# A minibinder for Listeria SecB

## Sequences and site

Target, the preprotein translocase subunit SecB from Listeria: MKLKNSIFRFENPVLTDMYFKVNDDFIKEKMDTDTESANGSIMVKREDDELNEALVRLTIIIGEKGDSFPFELKLTMESKFLWQEGIDEETINTLLTVNAPALLLAYIRPMVSSITDSSEYPTYHIPFIDFASTEMTPTEYND

Starting design, a 71-residue minibinder: NNMTKKEKKEFARSLNSILMRLADSGPEEALKFAEDLYEKVEDFDAKVIVDFAIQMAEVAIELQERARRRQ

Folding the sequences together gives this model.
């Protein structure tokens, strides 16, 4: 639990969605060993810019249906992030779009390992994901 | 933010090193580097980022210990 007086802090992340399915059609000789088998998406929601808080959600998708990967796995985790006054808005944006997703990924990694370790296939380890890349552009939430 | 261009490049490199160590299951090394970096940076916003990186490393250590206990 991280609700102390840190300058930028987070509430305990929660799992909000999970899906795992073995691909019965998998063919080992067709396996894609490229790290691109793991994809992620980020959602950042700030309902009021005058409130120093935001919801950040990370969804990780590994594999897909078909014969080139042994399973399909989707995990979504989210947390509320809170900060003190006086931080530049560009720094806040970096924290929310880079550091916060990286934190959520730290929670997802052991879950992925545990789930895939229970399968007949080698344990899957998520590679390093550079959230500062434009390839991982956040999706804004418009309610 | 009063960091020079050289200082910004060095900071970004140091932060990336911390994040890579977290991804490679080296959270204790990441914590040490983040704590050392925190003492070096004087810029307030940089300190905020590094303070959170320290929190991230502490979380990763706890999660790693939790995983070991389950095995």
């Amino acid at each position: 639990m991280k609700l102390k007086n840190s300058i930028f802090r987070f509430e305990n992340p929660v799992l909000t969605d999970m899906y795992f399915k073995v691909n019965d059609d998998f063919i080992k000789e067709k396996m894609d060993t490229d790290t691109e088998s793991a994809n992620g998406s980020i959602m950042v929601k700030r309902e009021d810019d005058e409130l120093n808080e935001a919801l950040v959600r990370l969804t990780i998708i590994i594999g897909e249906k078909g014969d080139s990967f042994p399973f399909e796995l989707k995990l979504t985790m989210e947390s509320k992030f809170l900060w003190q006054e006086g931080i530049d808005e560009e720094t806040i944006n970096t924290l929310l779009t880079v550091n916060a997703p990286a934190l959520l990924l730290a929670y997802i990694r052991p879950m992925v390992s545990s789930i895939t370790d229970s399968s007949e296939y080698p344990t899957y380890h998520i590679p390093f994901i550079d959230f500062a890349s434009t390839e991982m552009t956040p999706t804004e939430y418009n309610d | 933010n009063n960091m020079t261009k050289k200082e910004k490049k060095e900071f970004a490199r140091s932060l990336n090193s911390i994040l890579m160590r977290l991804a490679d299951s080296g959270p204790e090394e990441a914590l040490k580097f983040a704590e050392d970096l925190y003492e070096k940076v004087e810029d307030f916003d940089a300190k905020v980022i590094v303070d959170f990186a320290i929190q991230m490393a502490e979380v990763a250590i706890e999660l790693q210990e939790r995983a070991r206990r389950r095995q």

The site combines a helical stretch of the target, from E90 to P110, with the strand residues F8, F10 and F81 and loops carrying I7, I87, D88 and F128 to A132. At the start, the binder's helix 3 makes most of the contacts, while M20 and A23 of its helix 1 rest on target F128.

All structures and binding effects here are computed and would need experiments to confirm them.

## The D88 edge and the hydrophobic patch

Round 1 makes K8R in helix 1, for a predicted gain. The lysine has no steady contact, and the arginine just grazes target D88 and T91. The pose shifts, and binder A23 leaves target F128. A positive charge plausibly suits the acidic D88, but such light contact does not fully explain the gain. R8 is carried forward in the current lead.

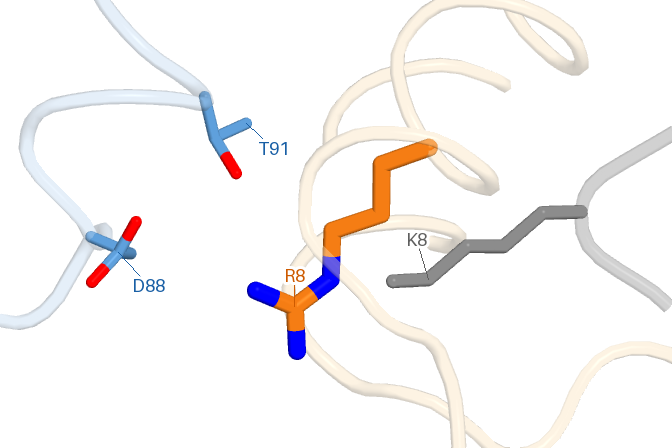
K8R near target D88 and T91, with the old binder overlaid on the new pose; close-ups show old side chains in gray, new ones in orange and target residues in blue. Throughout, dashed lines are the polar contacts of just the one model drawn; the text follows the consensus of the predictions, so the two can differ.

In round 2, E58S in helix 3 leaves computed binding about the same. Neither side chain holds a steady contact with the target, so there seems to be little at stake here. The lead keeps E58.

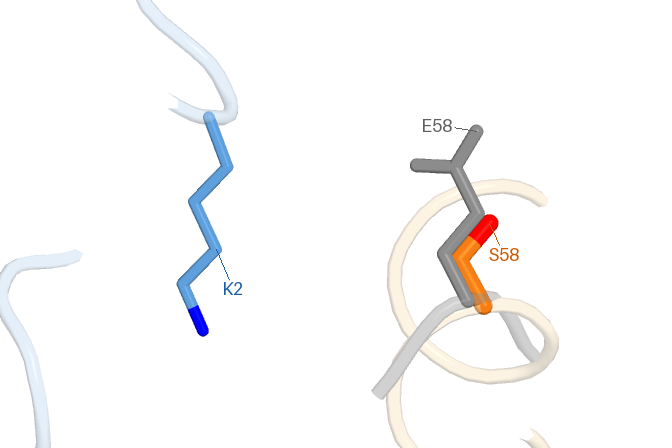
E58S, with target K2.

Round 3 combines K9A in helix 1 with D45N and F52I in helix 3, and the predicted loss is large. No reliable pose emerges. In the lead, K9 only brushes target T94 and A132, D45 hydrogen-bonds to T91 and the D88 backbone, and F52 sits among F8, F10, F81, N99 and L103. A shorter, branched isoleucine may fit that pocket poorly, but the three effects cannot be separated.

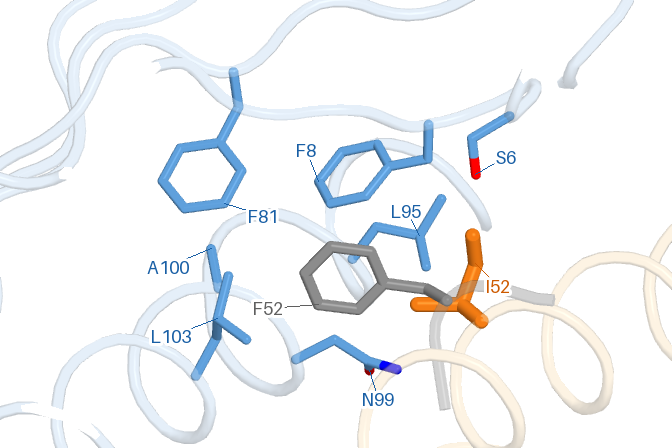
F52I, with target F8, F81, N99, L103 and nearby residues.

Round 4 tries F52I, Q55E and V59T, all in helix 3, and is expected to give a much weaker binder. Again the model cannot place it confidently. Glutamate lacks the donor group that Q55 can offer to target S6 and the F8 backbone, and threonine adds a hydroxyl where V59 packs against L103 and Y107. F52I is common to both rejected sets, though it is never tested alone.

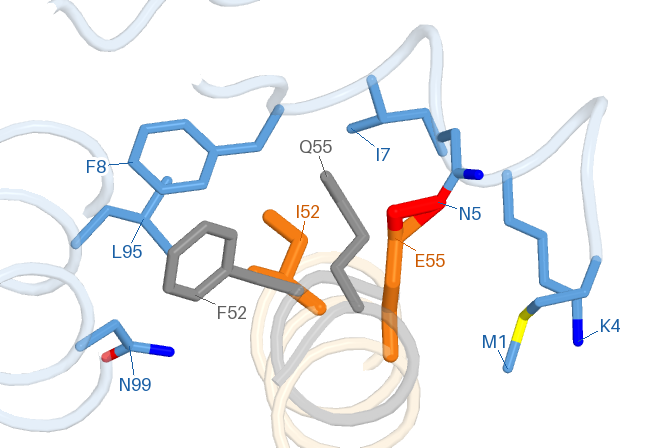
F52I and Q55E, with target I7, F8, L95, N99 and nearby residues.

## Around N99, Y107 and F128

Round 5 makes A12M in helix 1, and computed binding goes up. The alanine lightly touches target T94 and N99, and the methionine only skims T91. The gain may instead come from the accompanying shift in pose: binder K9 forms a salt bridge with target E90, and R21 packs on F128 as M20 moves from there to N99. These changes appear to outweigh the contacts that binder I49 and F52 lose with target L95 and F10. M12 joins the lead.

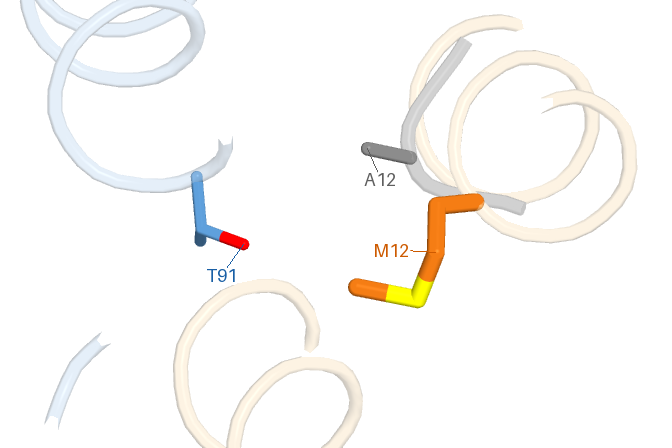
A12M beside target T91, with the old binder overlaid on the new pose.

N16W, the helix 1 mutation of round 6, is predicted to impair binding severely. The asparagine hydrogen-bonds to target N99, whereas tryptophan makes only glancing contact with V98. Binder M20 and F52 regain target F128 and F10, but the K9 salt bridge and the packing of binder D24 on F128 disappear. The position probably needs a compact polar side chain.

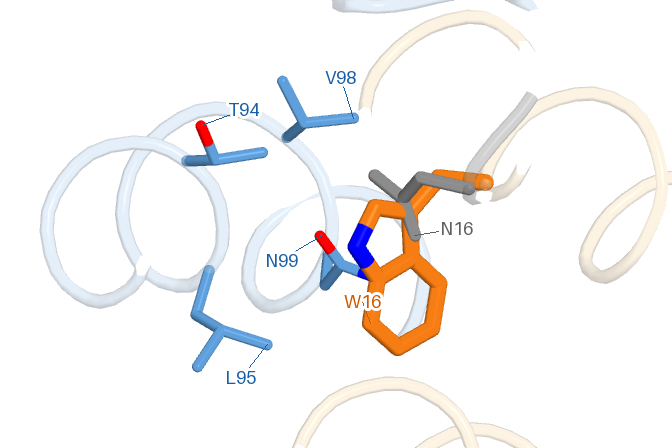
N16W, with target T94, L95, V98 and N99.

Round 7 tests L63F in helix 3, with no appreciable predicted change. The ring keeps the leucine's contact with target Y107 and also reaches P110. Meanwhile binder F52 loses target L95 and V59 loses L103, which may cancel any benefit. L63 stays.

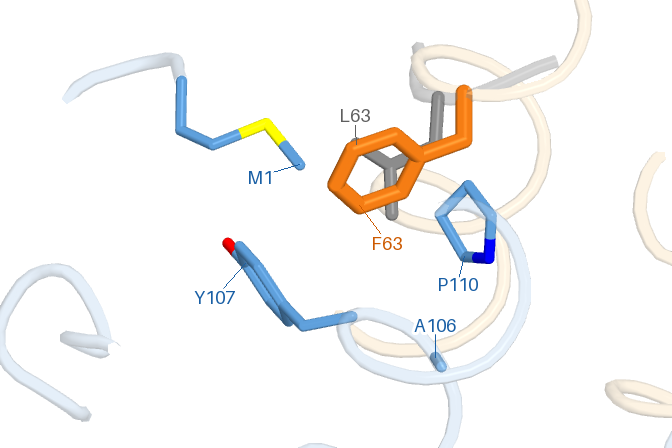
L63F, with target M1, A106, Y107 and P110.

Round 8 brings together N16S and D24L in helix 1 and M56K in helix 3, a set that is expected to help. Serine preserves the hydrogen bond to target N99. Leucine gives up the aspartate's salt bridge with R109 but offers a nonpolar surface to F128. Lysine packs on A102 and L103 as methionine did, presumably through its hydrocarbon stem.

Elsewhere, binder R13 settles against target T94 and A132 and hydrogen-bonds to the A132 backbone, while a few contacts lapse, including binder M20 with target N99. This round cannot credit any one mutation, and all three enter the lead.

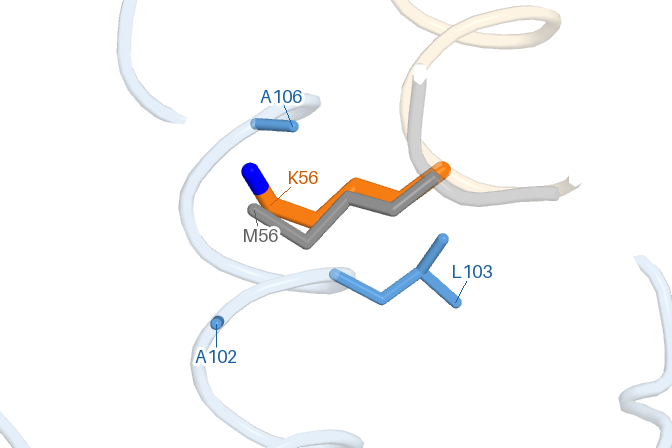
M56K, with target A102, L103 and A106.

## Charged contacts and the middle of helix 3

Round 9 introduces R13D in helix 1 with D45K and I49K in helix 3, and computed binding drops sharply. The binder adopts a different pose in which none of the new residues holds a steady contact. Lost are the grip of R13 on target T94 and A132, the hydrogen bonds of D45, and the packing of I49 on T91 and L95. D45 lies close to the like-charged target D88, yet reversing its charge yields no salt bridge in this combination.

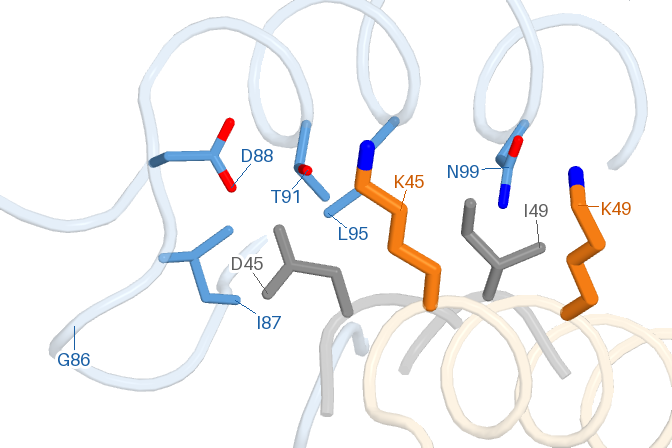
D45K and I49K, with target I87, D88, T91, L95 and nearby residues.

In round 10, R8L and R21K in helix 1 plus K56R in helix 3 are expected to hurt badly. No dependable pose is found. In the lead, R8 now forms a salt bridge with target D88, which leucine cannot do, and R21 pairs with D130 while lying against F128. Lysine may not reproduce that dual role, and arginine at 56 may crowd target A102 and L103. Any of these could be responsible.

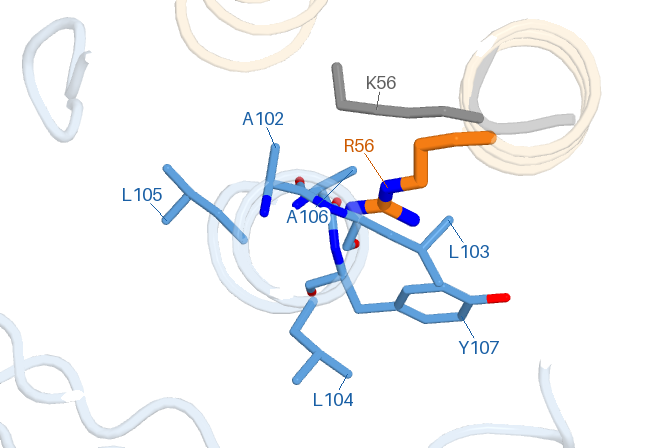
K56R overlaid on the earlier design's pose, with target A102 through Y107.

Round 11 makes S16Y in helix 1 with D45E and F52W in helix 3, for a large predicted loss. The binder's placement becomes uncertain. Each mutation enlarges a side chain that is already engaged: S16 with target N99, D45 with D88 and T91, and F52 with the pocket between F8 and L103. Crowding is plausible and would agree with N16W, but no single cause is isolated.

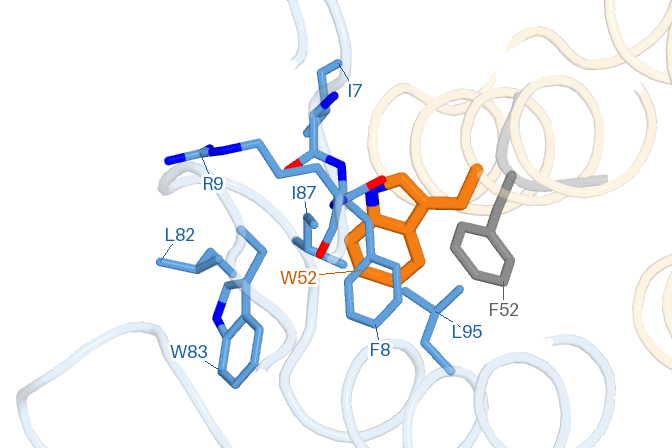
F52W overlaid on the earlier design's pose, with target I7, F8, I87, L95 and nearby residues.

With V48Y in helix 3, round 12 is expected to produce a far weaker binder. The valine nestles against target I7 and I87, while the tyrosine variant has no trustworthy pose. The space probably cannot take a ring. Like the three preceding variants, this one is dropped.

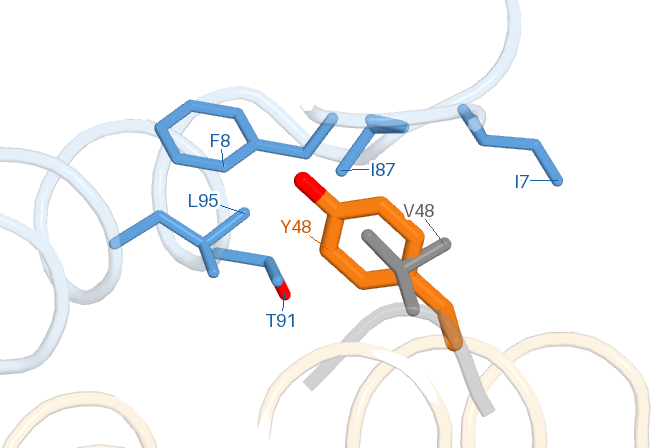
V48Y overlaid on the earlier design's pose, with target I7, F8, I87, T91 and L95.

## The helix 1 flank and the nonpolar contacts

Round 13 tries K9R in helix 1, and predicted binding holds level. The lysine by now only grazes target E90, and arginine forms a salt bridge with it. An ion pair at the rim may add little because water competes for both charges. K9 remains.

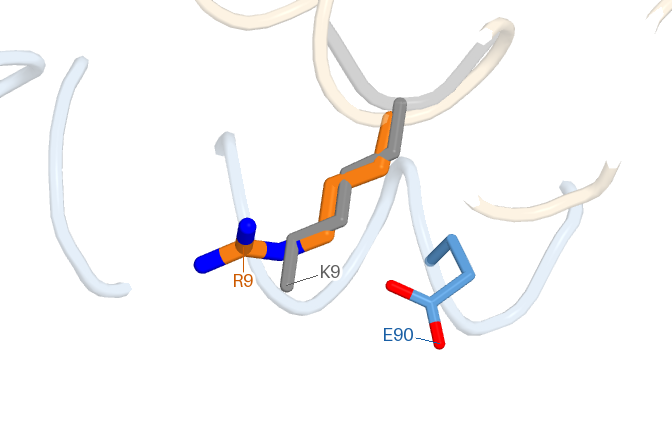
K9R, with target E90.

Round 14 reverts one helix 3 residue with K56M, and computed binding goes down steeply. Both side chains pack on target A102 and L103, so the local contacts do not explain it. Further away, binder M20 trades target F128 and D130 for N99, and R21 loses its salt bridge with D130, although V59 and L63 gain some packing. Lysine may help hold helix 1 against that loop. Earlier leads carried methionine, so this preference could depend on S16 and L24. K56 is kept.

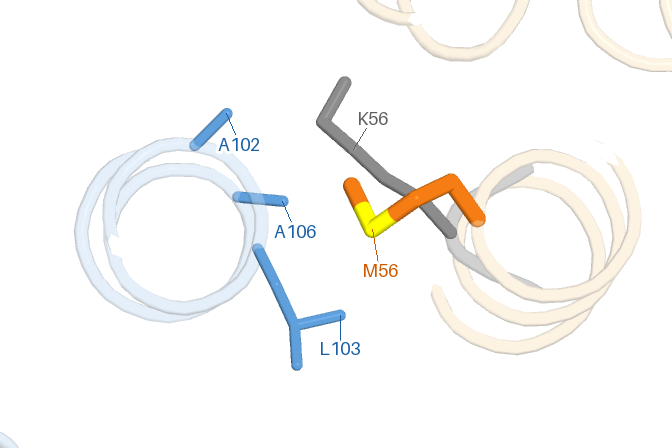
K56M, with target A102, L103 and A106.

F44Y in helix 3, tested in round 15, is predicted to be neutral. Both rings lie against target I7, G86 and I87, and the added hydroxyl finds no new partner there. The lead retains F44.

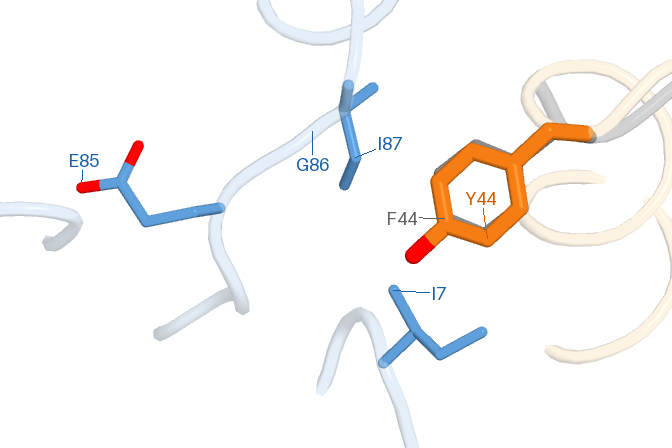
F44Y, with target I7, E85, G86 and I87.

Round 16 makes F52L in helix 3, with little effect on computed binding. Leucine keeps target F8 and N99 but no longer reaches F10, F81, A100 or L103. New packing of binder V48 on target F8, M20 on F131 and K9 on E90 may compensate, though R13 slips off T94. An aromatic ring thus seems dispensable, and a smaller side chain alone is unlikely to explain the F52I sets. F52 stays.

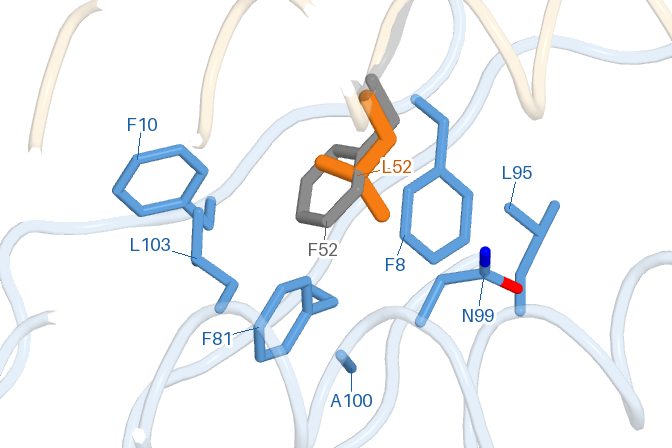
F52L, with target F8, F10, F81, L95, N99, A100 and L103.

In round 17, V48F in helix 3 is predicted to impair binding heavily. The valine's fit against target I7 and I87 gives way to an unresolved pose. Since phenylalanine fares like tyrosine, bulk is a likelier cause than the hydroxyl. The lead keeps V48.

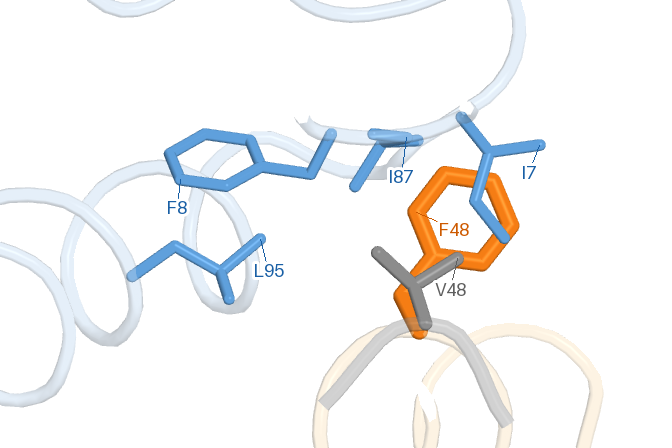
V48F, with target I7, F8, I87 and L95.

Round 18 tests R13F in helix 1 and gives a predicted loss. The ring still packs on target T94 and A132 and adds V98, while binder V59 gains target L103. However, it cannot hydrogen-bond to the A132 backbone, and the extra packing apparently does not make up for that. R13 is retained.

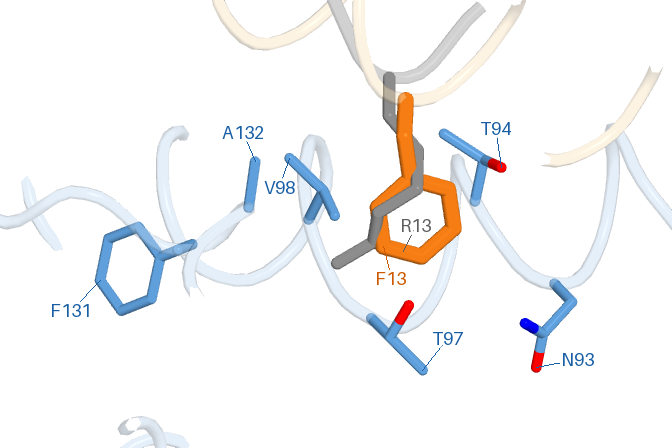
R13F, with target T94, V98, A132 and nearby residues.

## The whole interface

The best design is the lead from round 8, carrying K8R, A12M, N16S, D24L and M56K. Its interface is modelled with confidence, and it is expected to be a much stronger binder than the start.

Final sequence: NNMTKKERKEFMRSLSSILMRLALSGPEEALKFAEDLYEKVEDFDAKVIVDFAIQKAEVAIELQERARRRQ

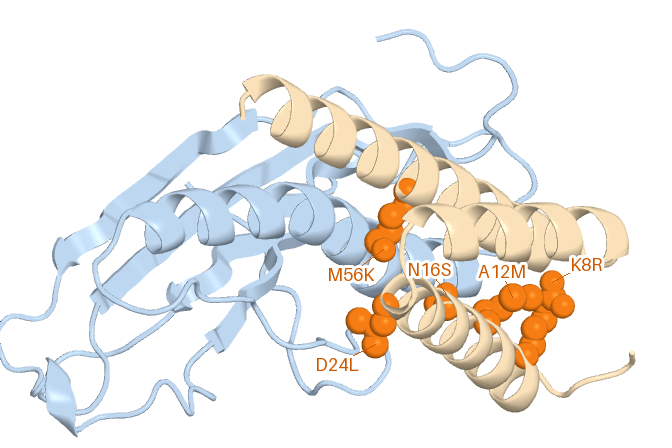
The final complex, with the target in pale blue, the binder in pale orange and side chains that differ from the start as orange spheres.

## What the target wants

On binder helix 3, the predictions favor a closely fitted, mostly nonpolar face: an aromatic at 44 and compact valine at 48 against target I7 and I87, and phenylalanine or leucine at 52 beside target F8 and N99. Lysine is favored over methionine at 56 in the final context. Binder D45, I49, Q55 and V59 look worth keeping, though they are changed only in combinations.

On helix 1, the predictions favor arginine at 8 for target D88, methionine at 12, a hydrogen-bond donor such as arginine at 13 for the A132 backbone, and a small polar residue at 16 for N99. Binder S17, M20, R21 and L24 together hold the target's F128–D130 loop.

The clearest things to avoid are rings at binder positions 16 and 48, and trading the hydrogen bond at 13 for nonpolar packing. The single changes tried at 9, 44, 58 and 63 are tolerated but bring no predicted gain.